User: What surface does this minibinder cover on its target, a PKD domain-containing protein from Actinomadura?

Target: MCAPTGGADHCITVSVPAPVRTPTAAVAEMARDAIALPPPRPRTSPRGRTWVRFPTHLWIDGISWRTRSASVAVDGQAVTITGRPTHVTWDLGETTLTCDGPGVPYTRRATGASCAHAFARATPGPFAVTATVHYAVAWTCRGACDAPGGSFDPLPASGTVALRVSEIQTGTTP

Starting binder: ELRFYFPEGPATPREVIEELEEELDEDEADDRYEQLVAAITDDPEQRREALRLLREAVERRRQ

The predicted pose of the binder on its target:
């Protein structure tokens, strides 16, 4: 509504501001925040206890090695975000190991790429082995989007399993 | 007779074999015995003797 002032005959131009449209990048951040990356369930062969210099196989359940996704729709923009697992880092206490896949148990070593380590030092008791799955994160947008897609820095998800490393000593009796 | 000693107490080769065999078939178990012996000693003669004693314990257990 414009009401010209008499002596001043000036309109106060009242512009109704257009609704501020959410930038596509902000919608993508909402999708990233919504993505669920449950902790992996790491496993070892042998289970629970291994020995110094004995090859220990490390793997995570297949359900922990899956593409993850989420979607968010705001202001006519539908963003789908996808996290794809790319590698696993293992904190083994004495060292950190990187494997390009989920590993396999010893019994299935012929069917997949093994992730294995031979410990150099015994542990005083059980300790937590930590597996971290790293996801490459990308998104696409459909609708009234500023951009058709993009990516974020990788996201981690971690889980633990207990393991004891024992040293074997030998002797003989007559 | 070969004996294995762990911080939680002594174990016989038979007890170690039983633990490994729960997860493995015979060929897989034999490979793991070789890996176990290699973890114990670097001496090739000691490895051969330890492996022989383990295989004898396995054979007696199966009879």
């Amino acid at each position: 509504m414009c009401a010209p002032t008499g002596g001043a005959d000036h309109c106060i131009t009242v512009s109704v501001p257009a609704p501020v449209r959410t930038p596509t990048a902000a919608v993508a951040e909402m999708a990233r925040d919504a993505i669920a990356l449950p902790p992996p369930r790491p496993r070892t062969s042998p289970r629970g206890r291994t020995w110094v210099r004995f090859p220990t196989h490390l793997w995570i359940d297949g359900i922990s090695w899956r593409t993850r996704s989420a979607s968010v729709a705001v202001d006519g923009q539908a963003v789908t975000i996808t996290g794809r697992p790319t590698h696993v880092t293992w904190d083994l206490g004495e060292t950190t190991l990187t494997c390009d896949g989920p590993g396999v148990p010893y019994t299935r070593r012929a069917t997949g790429a093994s992730c294995a380590h031979a410990f150099a030092r015994a542990t005083p008791g059980p300790f937590a082995v930590t597996a971290t799955v790293h996801y490459a994160v990308a998104w696409t947008c459909r609708g009234a989007c500023d951009a058709p897609g993009g990516s974020f820095d990788p996201l981690p998800a971690s889980g633990t399993v207990a393991l004891r490393v024992s040293e074997i000593q030998t002797g003989t009796t007559p | 007779e070969l004996r294995f000693y762990f911080p939680e107490g002594p174990a016989t080769p038979r007890e170690v074999i039983e633990e490994l065999e729960e997860e493995l078939d015979e060929d897989e178990a034999d490979d793991r015995y070789e890996q176990l012996v290699a973890a114990i000693t670097d001496d090739p003669e000691q490895r051969r003797e330890a492996l022989r004693l383990l295989r004898e314990a396995v054979e007696r257990r199966r009879q």

Advisor: It covers a hydrophobic patch around target Trp51, Phe54 and Ile168, flanked by arginines and Tyr106. The binder's first strand pairs with target Gln169 to Thr173, while its first two helices lie against the patch. All structures and outcomes here are computed, not measured.

User: How does a candidate with Leu24Phe and Arg32Ser fare?

Advisor: It ranks far worse than its parent, the starting design, and cannot be placed reliably. Both original side chains touch target Tyr106, and Arg32 also hydrogen-bonds to the backbone of target Ser45 and Pro55. Serine probably lacks that reach, though either mutation could be responsible.

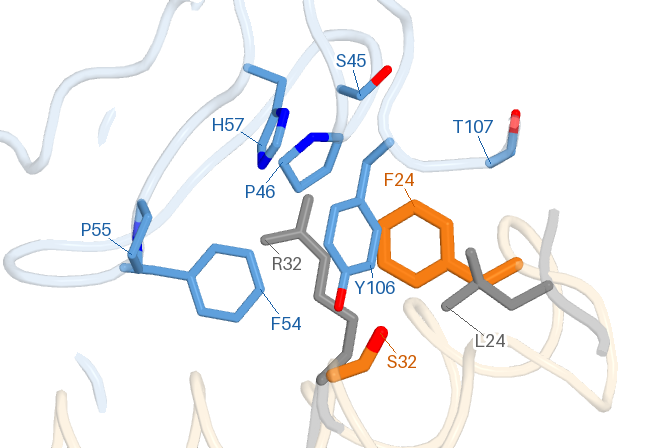
Leu24Phe and Arg32Ser near target Phe54, Pro55 and Tyr106, with old side chains gray, new ones orange and target residues blue. The close-ups each come from a single predicted structure, whose polar contacts are dashed; the discussion ignores those that don't recur across predictions.

User: What about Glu19Ile with Gln35Met?

Advisor: This ranks better and becomes the parent. Position 19, in the first helix, gives up a salt bridge to target Arg49, while binder Glu23 gains one. Met35, in the second helix, keeps glutamine's contacts with target Phe54 and Pro55. Its nonpolar chain may suit them better, but neither mutation is isolated.

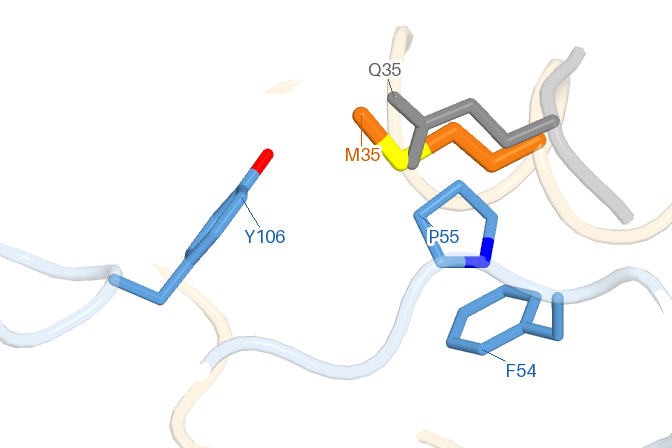
Gln35Met beside target Phe54, Pro55 and Tyr106.

User: And Ile19Val with Leu24Phe?

Advisor: The candidate scores far below the parent. Val19 meets target Trp51, but Phe24 loses leucine's contact with target Pro46 and only grazes target Ser45 and Tyr106. Both Phe24 candidates fare badly, so the ring may fit this loop poorly.

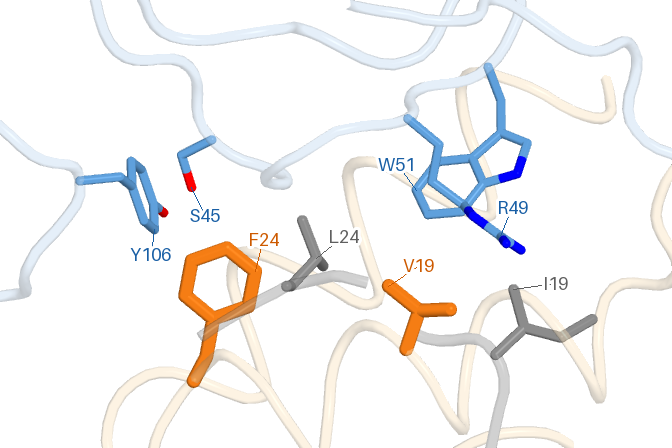
Ile19Val and Leu24Phe near target Trp51 and Tyr106, with the old binder laid onto the new pose.

User: What do Ile19Tyr and Ala39Leu do?

Advisor: They are predicted to be very damaging, leaving no dependable binding mode. Ala39, in the second helix, sits against target Arg53 and Phe54, with its backbone hydrogen-bonded to that arginine. Leucine may crowd this spot, although the bulky Tyr19 could also matter.

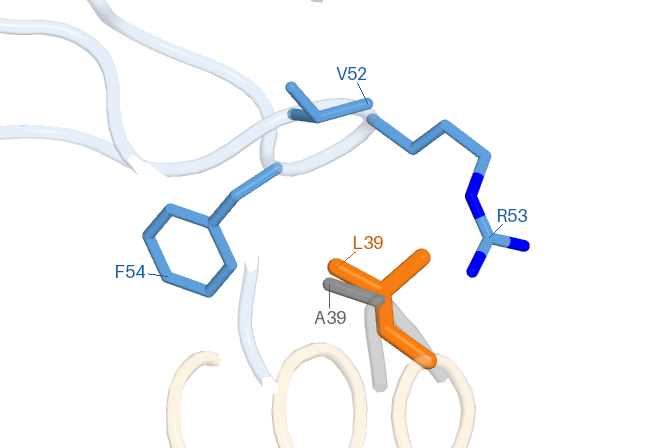
Ala39Leu beside target Val52, Arg53 and Phe54.

User: How about Tyr5Arg and Ile40Ser?

Advisor: Predicted affinity falls sharply, and the placement becomes uncertain. Tyr5 lies along target Gln169 to Gly171, and Ile40 covers target Ile168 and Thr170. Losing their ring and hydrocarbon surfaces plausibly loosens the hold on that strand.

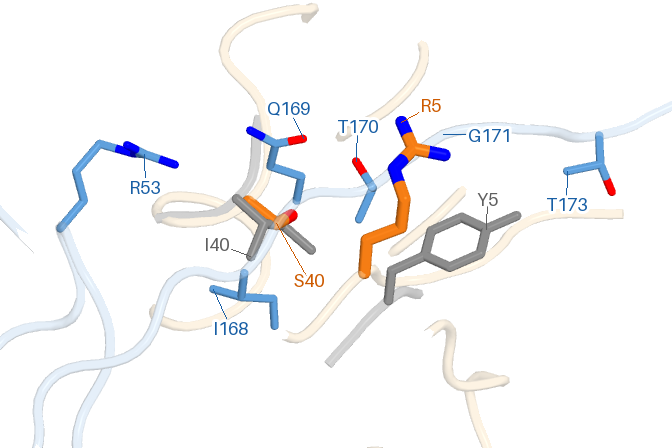
Tyr5Arg and Ile40Ser near target Ile168 to Gly171.

User: What happens with Glu23Asp and Leu36Ala?

Advisor: The calculation strongly disfavors them and settles on no clear arrangement. In the parent, Glu23 reaches target Arg49 and Trp51, while Leu36 rests against target Phe54 and Ile168. Alanine may leave a hydrophobic gap, but its effect cannot be separated from aspartate's.

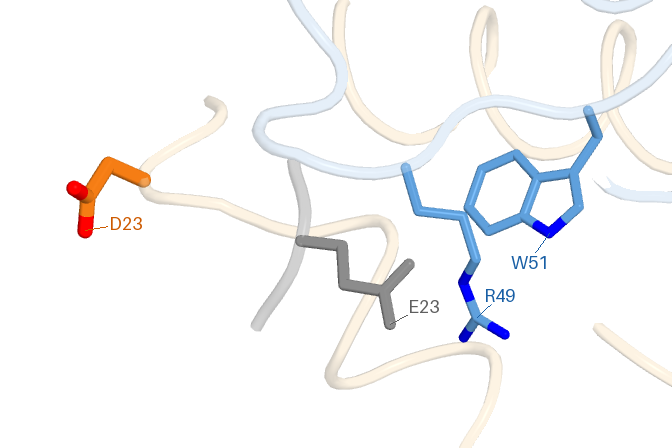
Glu23Asp near target Arg49 and Trp51, with the variant laid onto the earlier pose.

User: And Glu1Asp with Tyr5Phe?

Advisor: This ranks worse. The binder shifts, and both strand positions lose their backbone bonds, to target Thr173 and Gln169 respectively. Binder Ala11 pairs with target Glu167 and Gln169 instead. The contacts do not explain why such conservative mutations move the strand.

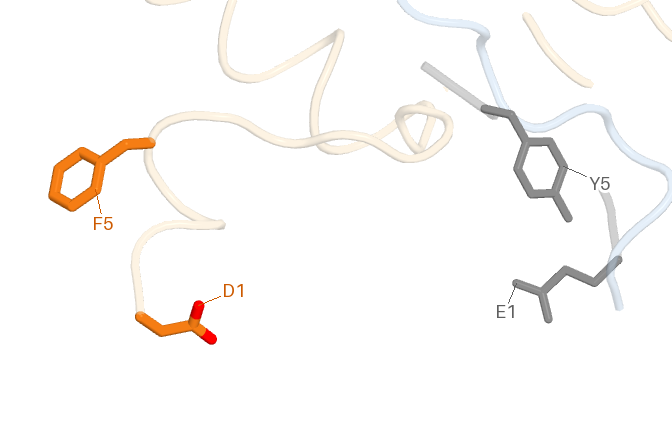
Glu1Asp and Tyr5Phe, with the old binder laid onto the new pose and no target residue close enough to draw.

User: What comes of Ala39Thr and Ile40Arg?

Advisor: They score far below the parent. Thr39 hardly reaches target Arg53 and loses target Phe54. Arg40 hydrogen-bonds to the backbone of target Val52 and Ile168, but replaces a nonpolar side chain with a positive charge beside target Arg53. Repulsion may outweigh the new bonds.

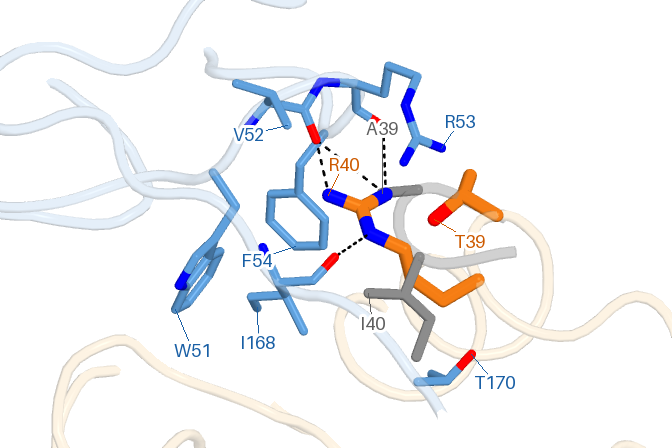
Ala39Thr and Ile40Arg among target Val52, Arg53, Phe54 and Ile168.

User: How does Glu23Gly do alone?

Advisor: It ranks worse. The salt bridge to target Arg49, the contact with target Trp51 and the backbone bond to target Arg47 all disappear. In this parent, the glutamate seems to help anchor the first helix.

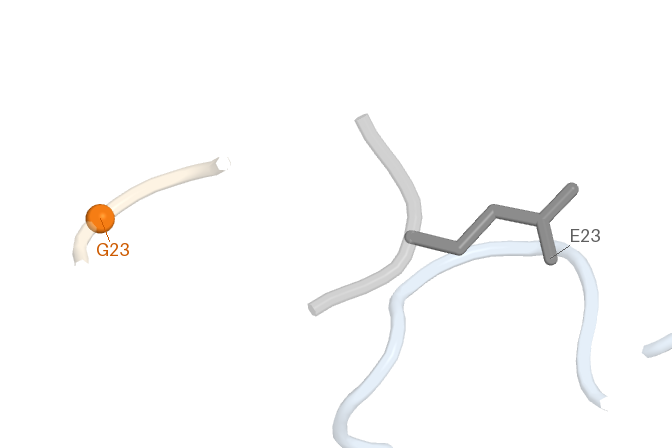
Glu23Gly, with the old binder laid onto the new pose and no target residue close enough to draw.

User: And Phe6Leu?

Advisor: Predicted affinity rises, and this becomes the parent. Just past the binder's strand, leucine keeps the ring's contacts with target Trp51 and Ile168. Binder Val16 now reaches that isoleucine and Ile19 settles against the tryptophan, suggesting that the smaller side chain lets its neighbors close in.

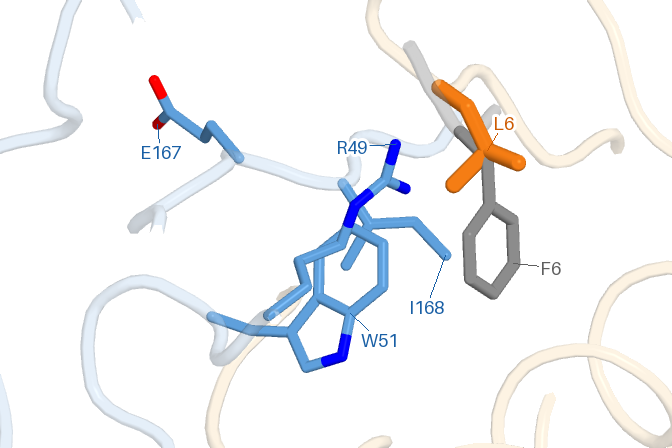
Phe6Leu beside target Trp51 and Ile168.

User: What about Pro7Ser with Asp31Glu?

Advisor: The pair is disfavored. Ser7 trades proline's contact with target Ser166 for hydrogen bonds to target Glu167, and Glu31 bonds with target Tyr106 and Arg109. However, binder Leu6 loses target Trp51. The new polar contacts may not repay that loss, or the loop may need proline's rigidity.

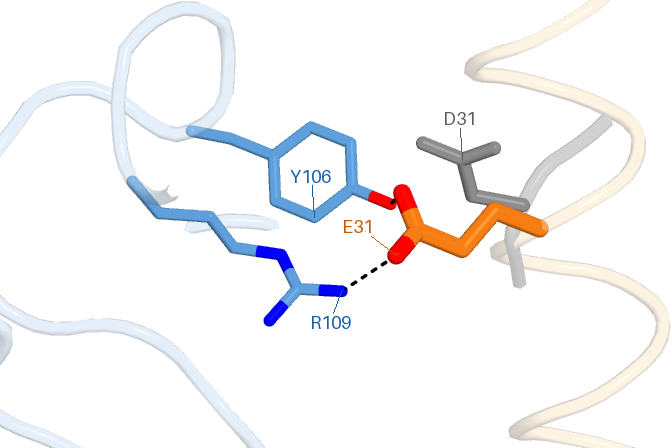
Asp31Glu beside target Tyr106 and Arg109.

User: How does Tyr5Ser compare?

Advisor: It ranks far worse. The binder shifts, losing its backbone bonds to target Gln169, Gly171 and Thr173, much as with Glu1Asp and Tyr5Phe. This single mutation suggests that tyrosine's side chain helps keep the strands aligned.

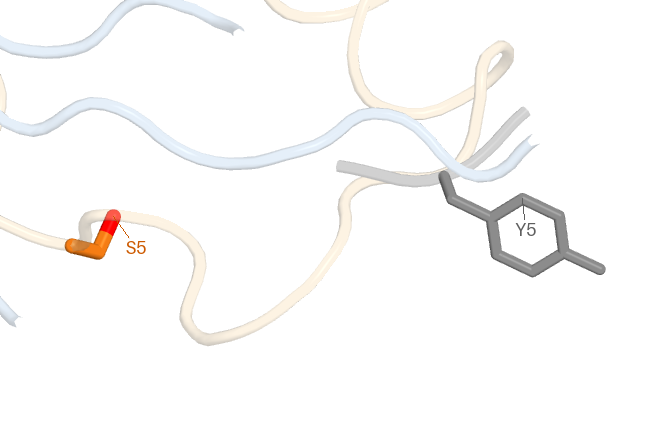
Tyr5Ser, with the old binder laid onto the new pose and no target residue close enough to draw.

User: What about Glu23Gly together with Gln46Glu?

Advisor: This scores above the parent and replaces it. Gly23 sheds the side-chain contacts with target Arg49 and Trp51 but now keeps the backbone bond to target Arg47, while binder Leu20 gains target Phe54. Glu46, in the third helix, preserves a hydrogen bond to target Thr170. Since glycine alone ranks worse in the earlier parent, Glu46, Leu6 or both may account for the difference.

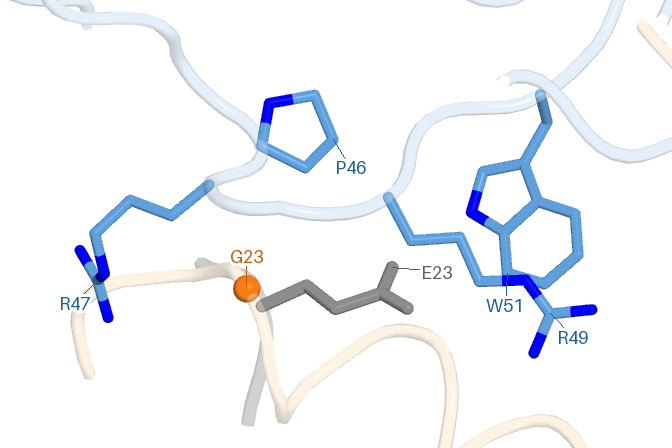
Glu23Gly near target Pro46, Arg47, Arg49 and Trp51.

User: And Pro7Ile with Leu36Phe?

Advisor: Predicted affinity falls steeply. Ile7 meets target Glu167 in place of Ser166. Phe36 touches target Trp51, Phe54 and Ile168 just as leucine does, but binder Gly23 and Leu24 lose their hold on target Arg47 and Pro46. The larger ring or the altered loop may disturb the fit.

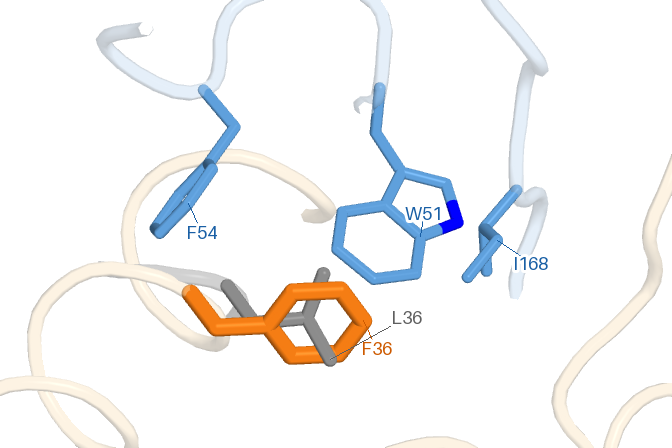
Leu36Phe among target Trp51, Phe54 and Ile168.

User: What does Met35Phe do?

Advisor: It scores below the parent. Methionine spans target Phe54, Pro55 and Tyr106, whereas the ring keeps only the first, and binder Asp31 loses its hydrogen bond to that tyrosine. A flexible chain seems to follow this surface better.

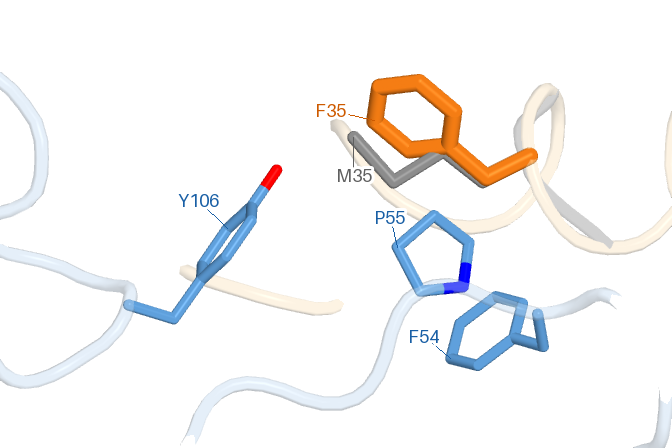
Met35Phe beside target Phe54, Pro55 and Tyr106.

User: How about Glu21Ile with Leu36Phe?

Advisor: This ranks far worse. Position 21, in the first helix, makes no lasting target contact either way. Phe36 keeps leucine's partners, but binder Asp31 loses its bond to target Tyr106 and Ile40 loses target Gln169. Both Phe36 candidates fare badly, which hints at crowding without proving it.

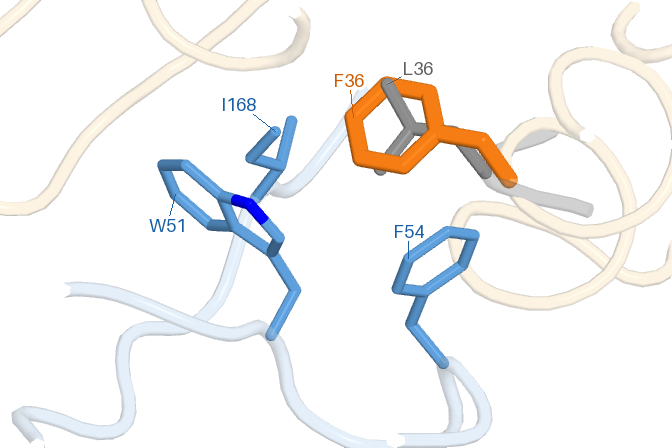
Leu36Phe against target Trp51, Phe54 and Ile168.

User: And Leu6Phe with Asp31Glu?

Advisor: The calculation strongly disfavors this candidate. Phe6 adds a contact with target Arg49, Glu31 moves aspartate's salt bridge from target Arg109 to Arg108, and binder Gly23 loses its bond to target Arg47. This fits the earlier preference for Leu6, though Glu31 may contribute.

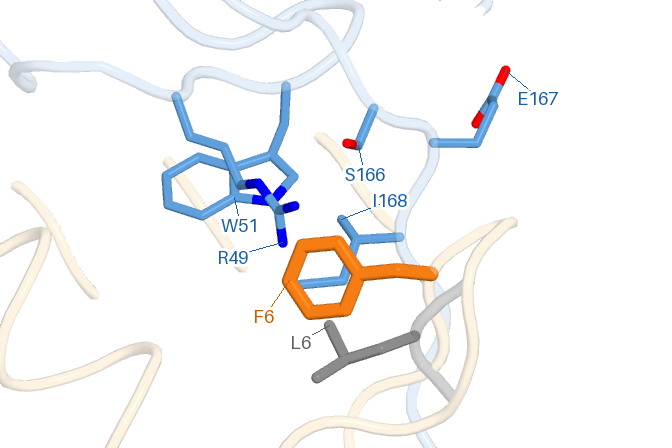
Leu6Phe near target Arg49, Trp51 and Ile168.

User: Which design comes out best overall?

Advisor: The one carrying Phe6Leu, Glu19Ile, Glu23Gly, Gln35Met and Gln46Glu. It ranks far better than the start, with a confidently predicted interface.

Final binder: ELRFYLPEGPATPREVIEILEEGLDEDEADDRYEMLVAAITDDPEERREALRLLREAVERRRQ

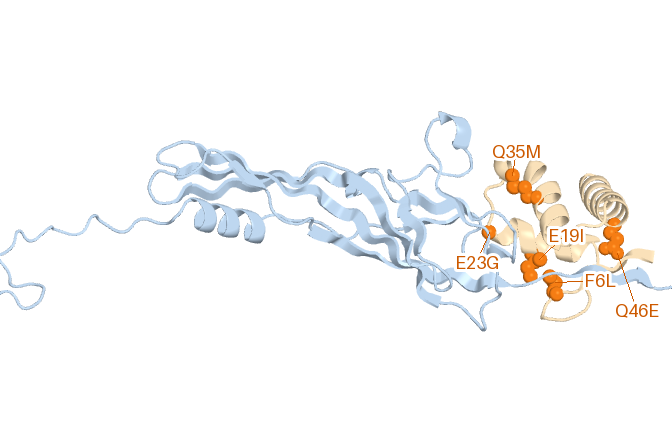
The final complex, with the target pale blue, the binder pale orange and mutated side chains as orange spheres.

User: So what does this target want from a binder?

Advisor: The predictions favor a binder strand paired with target Gln169 to Thr173, with tyrosine at position 5 and proline just beyond at 7. Over target Trp51, Phe54 and Ile168, they favor moderately sized nonpolar side chains: binder Leu6, Ile19, Met35, Leu36 and Ile40, with a small Ala39.

Around the rim, the best design has binder Arg32 bonding to target Ser45 and Pro55, Leu24 against target Pro46, and acidic Glu8, Asp25 and Asp31 meeting target Arg49, Arg47 and Arg109. Binder Gly23 is favored only in the company of Leu6 and Glu46.

The calculation argues against serine at binder position 5 and phenylalanine at 6 or 35. On weaker evidence from paired mutations, it also disfavors rings at 24 or 36, a shortened 32, extra bulk at 39, and positive charge beside target Arg53.